Substitutions in a minibinder against a universal stress protein

The binder covers a surface of helices and loops on a universal stress protein from an unclassified Paraburkholderia, where charged side chains lie among small hydrophobic patches.

Target sequence: MYKQILVAIDGSRSGRRALDEAVKIATATGGTVQALCVVQHPARLVEISTGFAEEQTRQSAEADVATMALEEAKTVFSQTGIQGTIRAADSNGEEIAAVIHRIAAEDEVDLVVLGTRGLSGVKRLLIGSVAESYLRMADRPVMLVRENADKAV

Starting binder, 91 residues: PKKIELGIETPDRVFDVLIVIKDGLRKLIVRVLDEQDPNNPYFFDPDELDSLREELREAGSDEEAAAERVRRWLAERGYEAEILEIFVEEN

This is the structural model for those sequences.
Amino acid sequence: MYKQILVAIDGSRSGRRALDEAVKIATATGGTVQALCVVQHPARLVEISTGFAEEQTRQSAEADVATMALEEAKTVFSQTGIQGTIRAADSNGEEIAAVIHRIAAEDEVDLVVLGTRGLSGVKRLLIGSVAESYLRMADRPVMLVRENADKAV
Amino acid sequence: PKKIELGIETPDRVFDVLIVIKDGLRKLIVRVLDEQDPNNPYFFDPDELDSLREELREAGSDEEAAAERVRRWLAERGYEAEILEIFVEEN
């Protein structure tokens, strides 16, 4: 159980914490981890095609962040010895949660791991819009990972 | 590369600001996310983000200076910002 794990990452600390937890689970189960970064294309940045994603990926901040986040995931997989893959997925106008849902189904994922946004327990109201949206559509187990607000105790 | 991540609170919003500095300051990546709407990574449009990037280039790689430039940049746009957290990672 929990041998095909999908984790969504986005270059943030919360995404990195989610990745670290996914790796811990895969280590315990002998499973694999797919690190997914969804790349969004806002309408005003899209031109009639000059080549799918290659130039846009090299030149946009969103693509640069995705590249960095996936390279960090590769480093984590290498350092921990976990069997892992990385994937950048173009949103194509879909919400991030919908892309996660589609890929989890395609790859027969048995656990989806997401980070939540949070700085302090008192000031943060947020599970995060992506996690909330994914929970409404999810048809498989989901783990939400957040920073422990009491670690300073 | 040096990565600076800022947690920023205003009365109405929480922002996550990611700043990546490569090749000294020759390559500077800036992403500003509203934590309550992560599906819109362009809460500020590209021209506004270009102005923030120039402010950050002037600040250099110091995370405290960068945070203050972001706070002022947000204040200029009507966001009464408080820096809650500065996280720094350098490889």

All structures and binding effects here are computed, not measured, and may be mistaken. Each round makes substitutions in the template, the best binder so far, and is compared with it.

Round 1 changes Tyr42 to Ile and Glu85 to Ile. The loop tyrosine rests on target Pro42 and Leu45, while the strand glutamate pairs with target Arg13 and lies near Leu119 and Glu147. Edited this way, the binder is predicted to bind much less strongly. No reliable complex emerges, and losing either the ring or the salt bridge could be responsible.

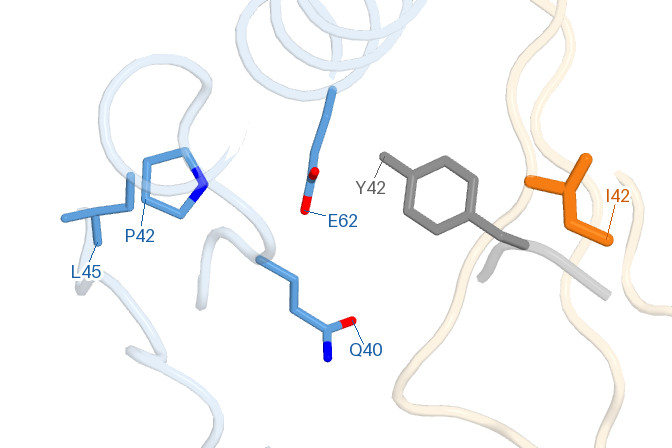
Tyr42 to Ile, with the old side chain gray, the new one orange, and target Gln40, Pro42, Leu45 and Glu62 blue. The close-ups each come from a single predicted structure, whose polar contacts are dashed; the text follows the consensus of the predictions, so the two can differ.

Round 2 changes Leu84 to Ile and Phe87 to Asp, strand positions touching target Leu119 and Arg13 respectively. From what the model says, this likely has little effect on binding. Ile84 keeps its contact. Asp87 forms a salt bridge with target Arg13, but binder Glu85 loses its own and the new acid sits near target Glu147, so gains and costs may cancel.

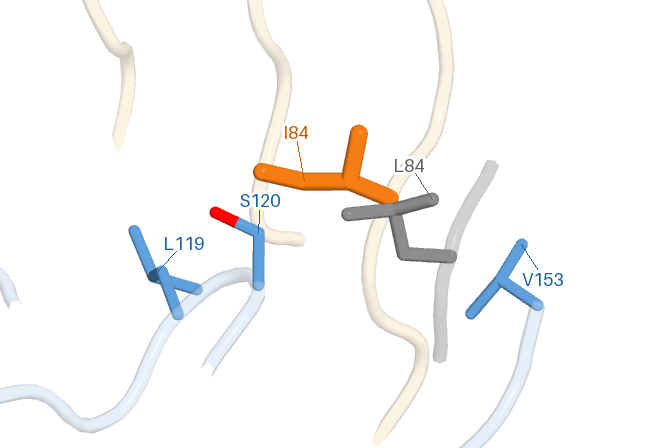
Leu84 to Ile beside target Leu119, Ser120 and Val153.

Round 3 changes Asp45 to Lys, in a loop with no steady target contact, and Leu84 to Val, where the leucine meets target Leu119. Predicted binding comes out stronger than for the template, and both substitutions are carried forward. The binder shifts: Val84 meets target Val122, Lys45 grazes target Arg58, and binder Lys27 pairs with target Asp64. The new seating may explain the gain, though neither substitution can be credited alone.

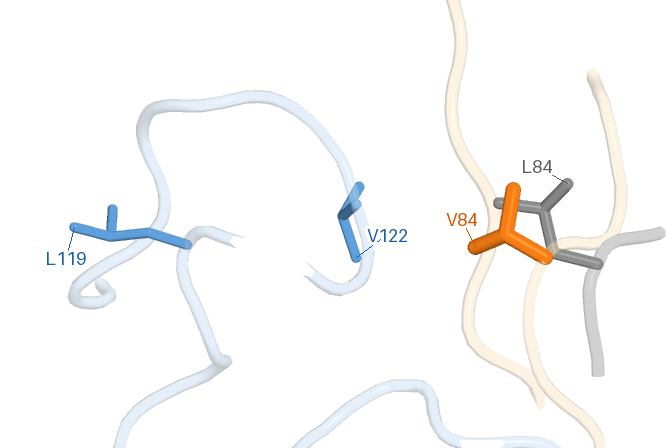
Leu84 to Val beside target Leu119 and Val122.

Round 4 changes Glu9 to Lys and Arg31 to Lys, both on strands. Glu9 touches target Val122, and Arg31 holds target Asp10 by a salt bridge and a hydrogen bond to its backbone. This binder is expected to bind far less strongly, and the model cannot place it with confidence. Lysine may be unable to reproduce arginine's double grip, or the reversed charge at position 9 may clash with nearby basic target residues.

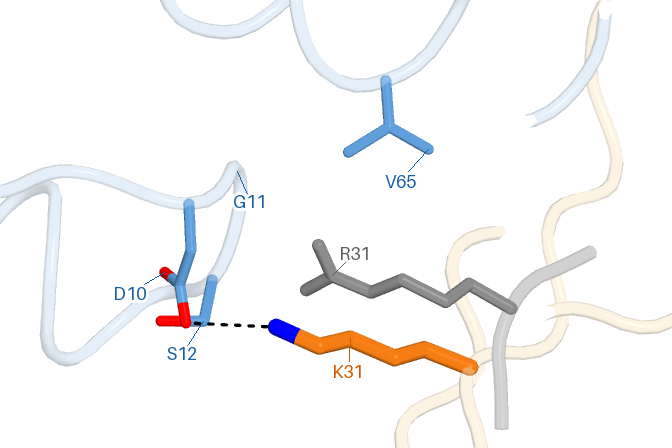
Arg31 to Lys beside target Asp10, Gly11, Ser12 and Val65.

Round 5 changes Ile19 to Val on a strand and Arg26 to Lys in a loop, neither in steady contact with the target. The model suggests that binding is essentially unaffected, and the template stays. The new residues make no lasting contact either, as might be expected of conservative changes outside the interface.

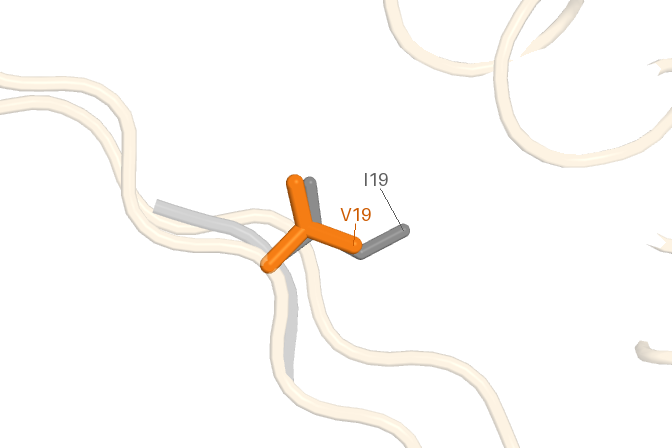
Ile19 to Val, with no target residue close enough to draw.

Round 6 changes Ile19 to Val and Arg69 to Tyr, the latter in the binder's second helix. Neither original residue steadily touches the target. Computed binding comes out far stronger, and this becomes the template. The contacts do not explain it: neither new residue engages the target, and binder Leu18 loses a contact with target Gly11. Since Val19 made little difference alongside Lys26, Tyr69 is the likelier cause, perhaps through the binder's own fold, but it is never tested alone.

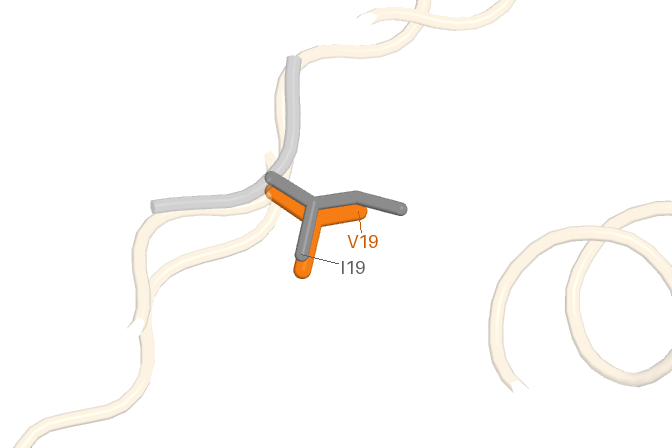
Ile19 to Val, shown without target residues because none is nearby.

Round 7 changes Glu85 to Ala and Phe87 to Gly. In this template Glu85 pairs with target Arg117, close to Glu147, and Phe87 lies against target Arg13. The edited binder is predicted to bind much less strongly, with no dependable placement. Two side chains that engage arginines are gone, and glycine may also loosen the strand.

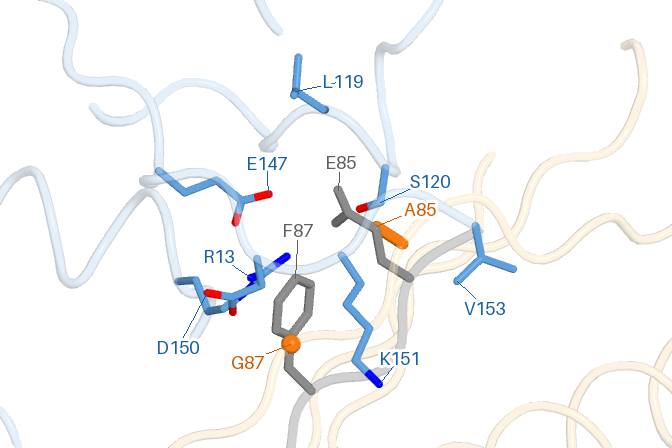
Glu85 to Ala and Phe87 to Gly near target Arg13, Leu119 and Glu147.

Round 8 changes Asn39 to His and Pro46 to Asn. Asn39, in a loop, touches target Glu95 and Ile96, donates a hydrogen bond to the Ile96 backbone, and bonds to target Gln40 through its own backbone. Pro46, in the first helix, rests on target Thr57. By the model's account, the pair likely diminishes binding. His39 keeps everything except the bond to Ile96, and Asn46 only brushes Thr57, so either loss could contribute.

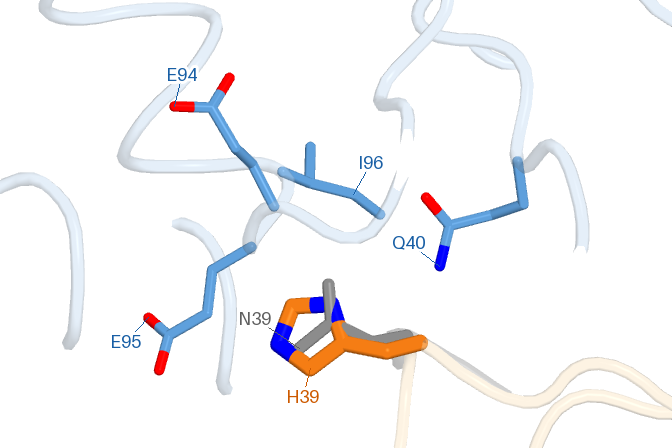
Asn39 to His beside target Gln40, Glu95 and Ile96.

Round 9 changes the binder's Arg13 to Trp, on a strand without steady target contact, and Glu35 to Ile. The loop glutamate lies along target Arg117 and bonds through its backbone to target Ser129. Predicted binding comes out far weaker, and the complex is uncertain. A branched hydrophobic residue probably suits the arginine less well than an acid does, though the bulky tryptophan may also matter.

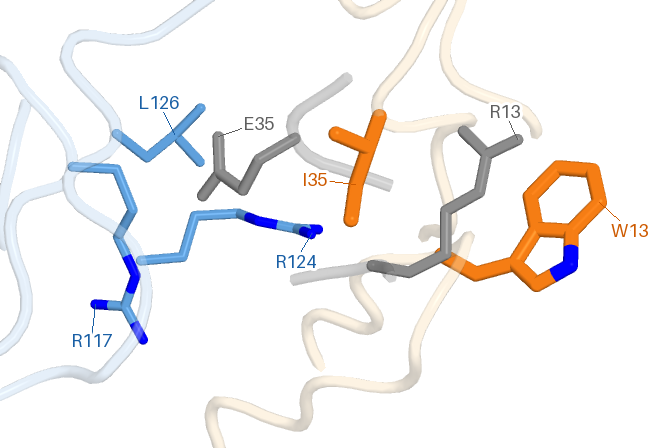
Glu35 to Ile and Arg13 to Trp, laid onto the template's pose near target Arg117, Arg124 and Leu126.

Round 10 changes Leu18 to Gln, where the strand leucine meets target Val65, and Pro46 to Tyr, where the proline meets target Thr57. This binder is expected to bind far less strongly. Gln18 trades Val65 for a hydrogen bond to the backbone of target Gly11, Tyr46 still touches Thr57, and binder Lys45 pairs with target Glu54. The new polar contacts apparently fail to repay the lost hydrophobic one or the removal of a rigid proline.

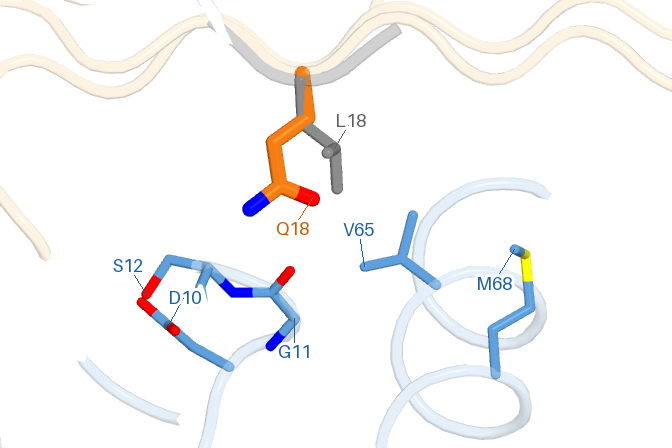
Leu18 to Gln beside target Gly11, Val65 and Met68.

Round 11 changes Pro46 to Asn and Glu85 to Gln, residues that respectively touch target Thr57 and pair with target Arg117. According to the model, this likely weakens binding. Asn46 again makes only glancing contact. Gln85 hydrogen-bonds to target Glu147, removing a like-charge encounter but also the salt bridge. That may be a poor trade, although Asn46 could account for the decline.

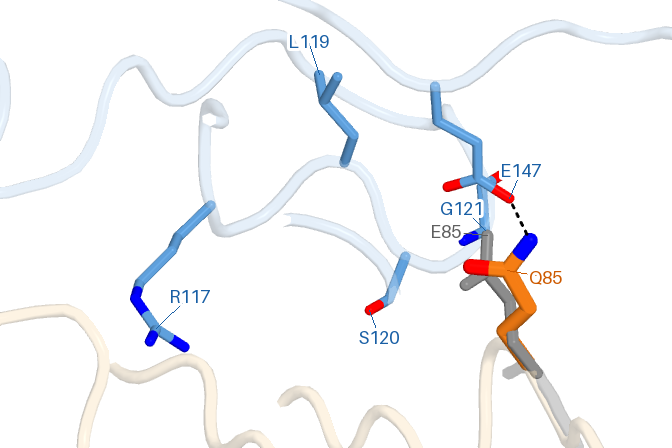
Glu85 to Gln beside target Arg117, Leu119 and Glu147.

Round 12 changes Glu35 to Gln and Phe87 to Gly. The glutamate contacts target Arg117 and Ser129, and the phenylalanine target Arg13. Modelled binding comes out weaker than for the template. Gln35 retains the backbone bond to Ser129 but leaves Arg117, and Gly87 hardly reaches Arg13. These losses seem to outweigh a new salt bridge from binder Lys45 to target Glu54.

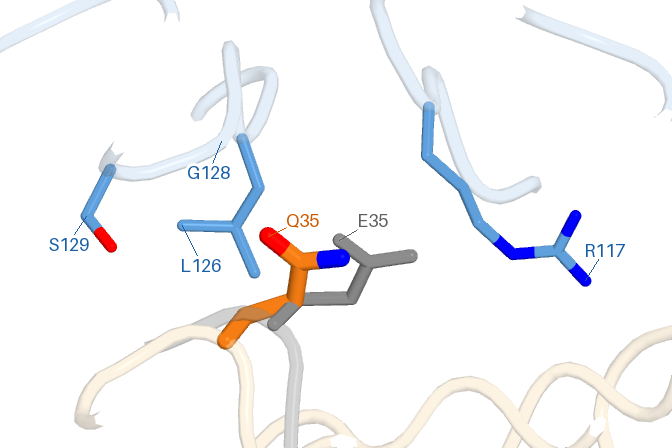
Glu35 to Gln beside target Arg117, Leu126 and Ser129.

Round 13 changes Lys3 to Arg and Phe43 to Tyr. Lys3, on the first strand, bonds to the backbone of target Gly11, touches Met68 and pairs with Glu72. Phe43, in a loop, covers target Arg58, Ala61 and Glu62. The resulting binder is predicted to bind less strongly. Tyr43 keeps its partners, but Arg3 loses the Gly11 bond and binder Glu85 loses target Arg117. Matching charge alone may not preserve lysine's fit.

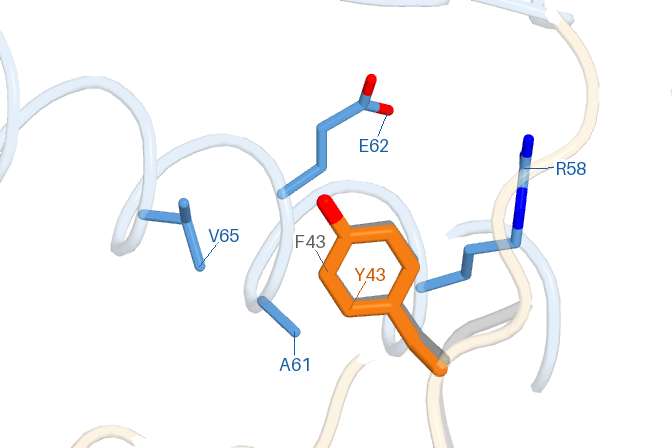
Phe43 to Tyr beside target Arg58, Ala61, Glu62 and Val65.

Round 14 changes Asp12 to Pro, in a loop that skims target Arg124, and Glu35 to Phe, at the contact with target Arg117 and Ser129. The model indicates that this likely reduces binding greatly, and it finds no convincing arrangement. Two acids leave the neighborhood of target arginines, and proline may also distort its loop.

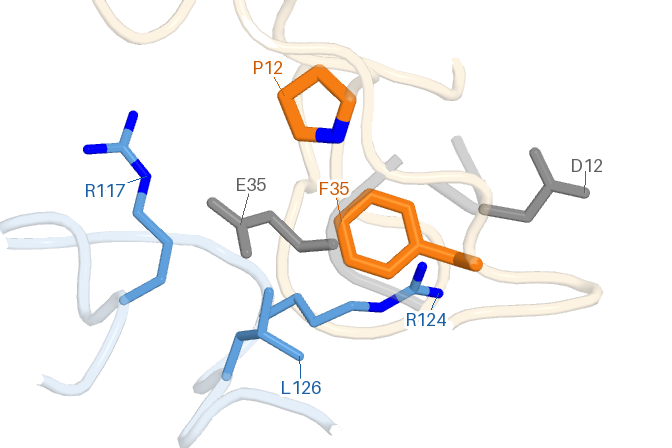
Glu35 to Phe and Asp12 to Pro, laid onto the template's pose near target Arg117, Arg124 and Leu126.

Round 15 changes Lys3 to Gly and Leu18 to Ala. Lys3 reaches target Gly11, Met68 and Glu72, and Leu18 meets target Val65. Computed binding comes out far weaker, with the binder's position unresolved. Shortening both side chains probably strips away much of the hold on this target helix.

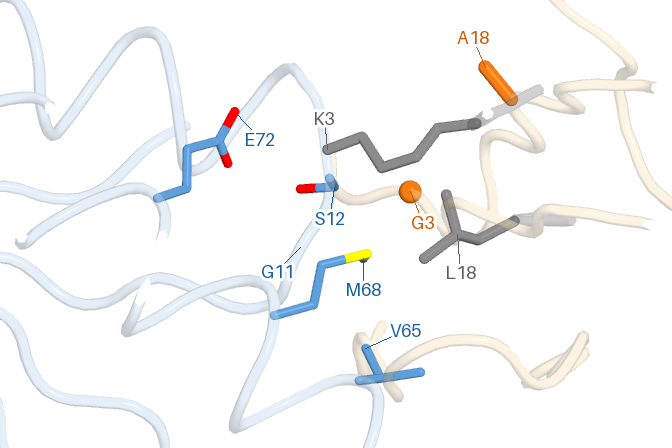
Lys3 to Gly and Leu18 to Ala, laid onto the template's pose near target Gly11, Val65, Met68 and Glu72.

Round 16 changes Glu9 to Leu and Phe15 to Val, both on strands. Glu9 now touches target Leu119, while Phe15 has no steady target partner. This binder is expected to bind much less strongly, and no trustworthy complex results. Leucine might seem suited to Leu119, so the contacts offer little explanation. The acid may help near target Lys123, or Phe15 may support the binder's fold.

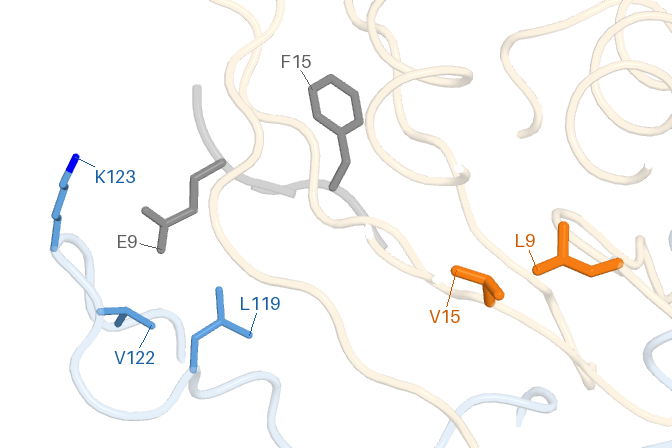
Glu9 to Leu and Phe15 to Val, laid onto the template's pose near target Leu119, Val122 and Lys123.

Round 17 changes Phe15 to Ser, outside the steady contacts, and Glu35 to Ile, beside target Arg117 and Ser129. From what the model says, the pair likely diminishes binding severely, leaving its placement in doubt. Both positions have figured in earlier large losses, so a disturbed fold and a poorer partner for Arg117 are each plausible.

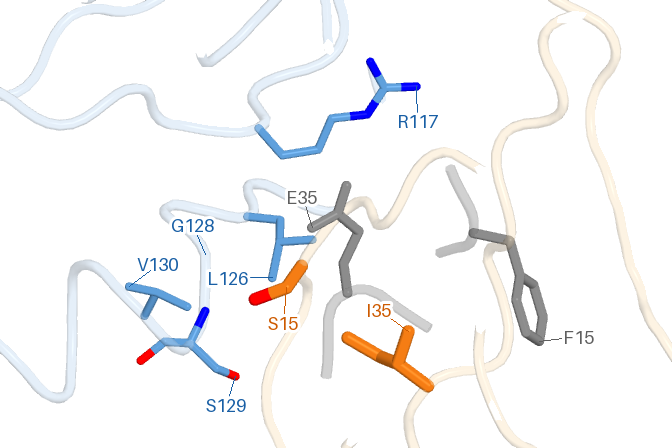
Glu35 to Ile and Phe15 to Ser, laid onto the template's pose near target Arg117, Ser129 and Val130.

Round 18 changes the binder's Arg13 to Gln, which involves no steady contact, and Asn39 to Met, at the site formed by target Gln40, Glu95 and Ile96. Predicted binding comes out far weaker. The binder shifts, and Met39 keeps only Glu95, losing both hydrogen bonds. Binder Leu18 regains target Gly11, and binder Glu89 moves away from target Glu72. The asparagine amide may anchor this loop, though Gln13 could share the blame.

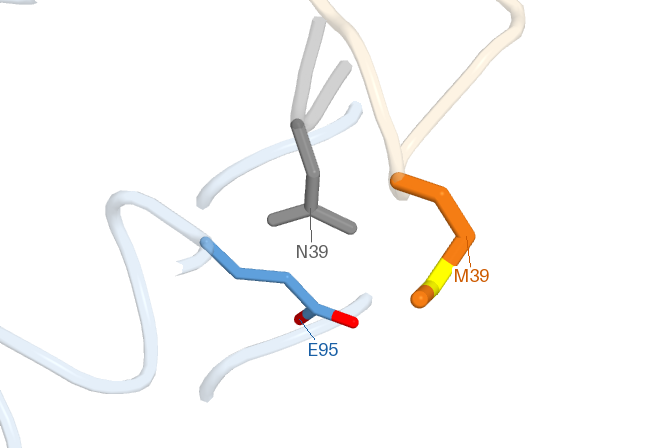
Asn39 to Met beside target Glu95, with the old binder laid onto the new pose.

The best design overall comes from round 6 and carries Ile19 to Val, Asp45 to Lys, Arg69 to Tyr and Leu84 to Val. It is predicted to bind far more strongly than the starting binder, with a confidently modelled interface.

Final binder: PKKIELGIETPDRVFDVLVVIKDGLRKLIVRVLDEQDPNNPYFFKPDELDSLREELREAGSDEEAAAEYVRRWLAERGYEAEIVEIFVEEN

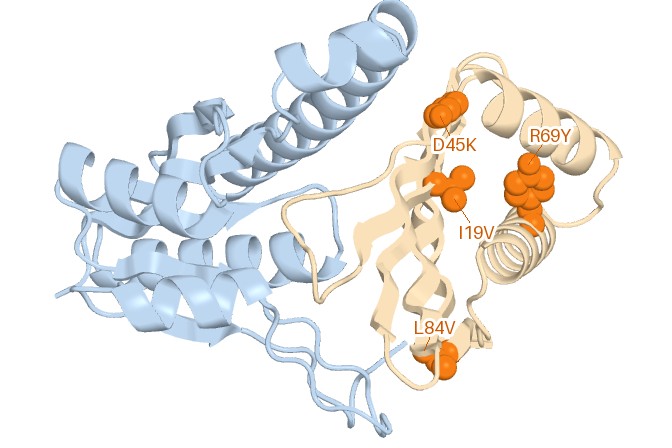
The final complex, with the target pale blue, the binder pale orange, and side chains that differ from the start as orange spheres.

Because substitutions come in pairs, preferences at single positions are inferences. The predictions favor a binder with Lys3 reaching target Gly11 and Glu72, Arg31 gripping target Asp10, and Asn39 bonding to the backbone of target Ile96. They favor acids at binder positions 35 and 85 beside target Arg117, and keeping Glu9. Binder Asp16 and Lys27 add salt bridges to target Arg117 and Asp64, though neither is varied.

For nonpolar contact, the predictions favor binder Leu18 on target Val65, Phe43 over target Ala61, and Pro46 on target Thr57. Binder position 87 appears to want a side chain that engages target Arg13, either phenylalanine or, as tolerated in an earlier template, aspartate.

The changes to avoid, on these predictions, are hydrophobic replacements for the interface acids, trimming contact residues to glycine or alanine, and assuming lysine and arginine are interchangeable at the anchors. Positions outside the interface deserve attention too: binder Phe15 and Arg13 are best left in place, and the largest predicted gain comes with Val19 and Tyr69, neither of which steadily touches the target.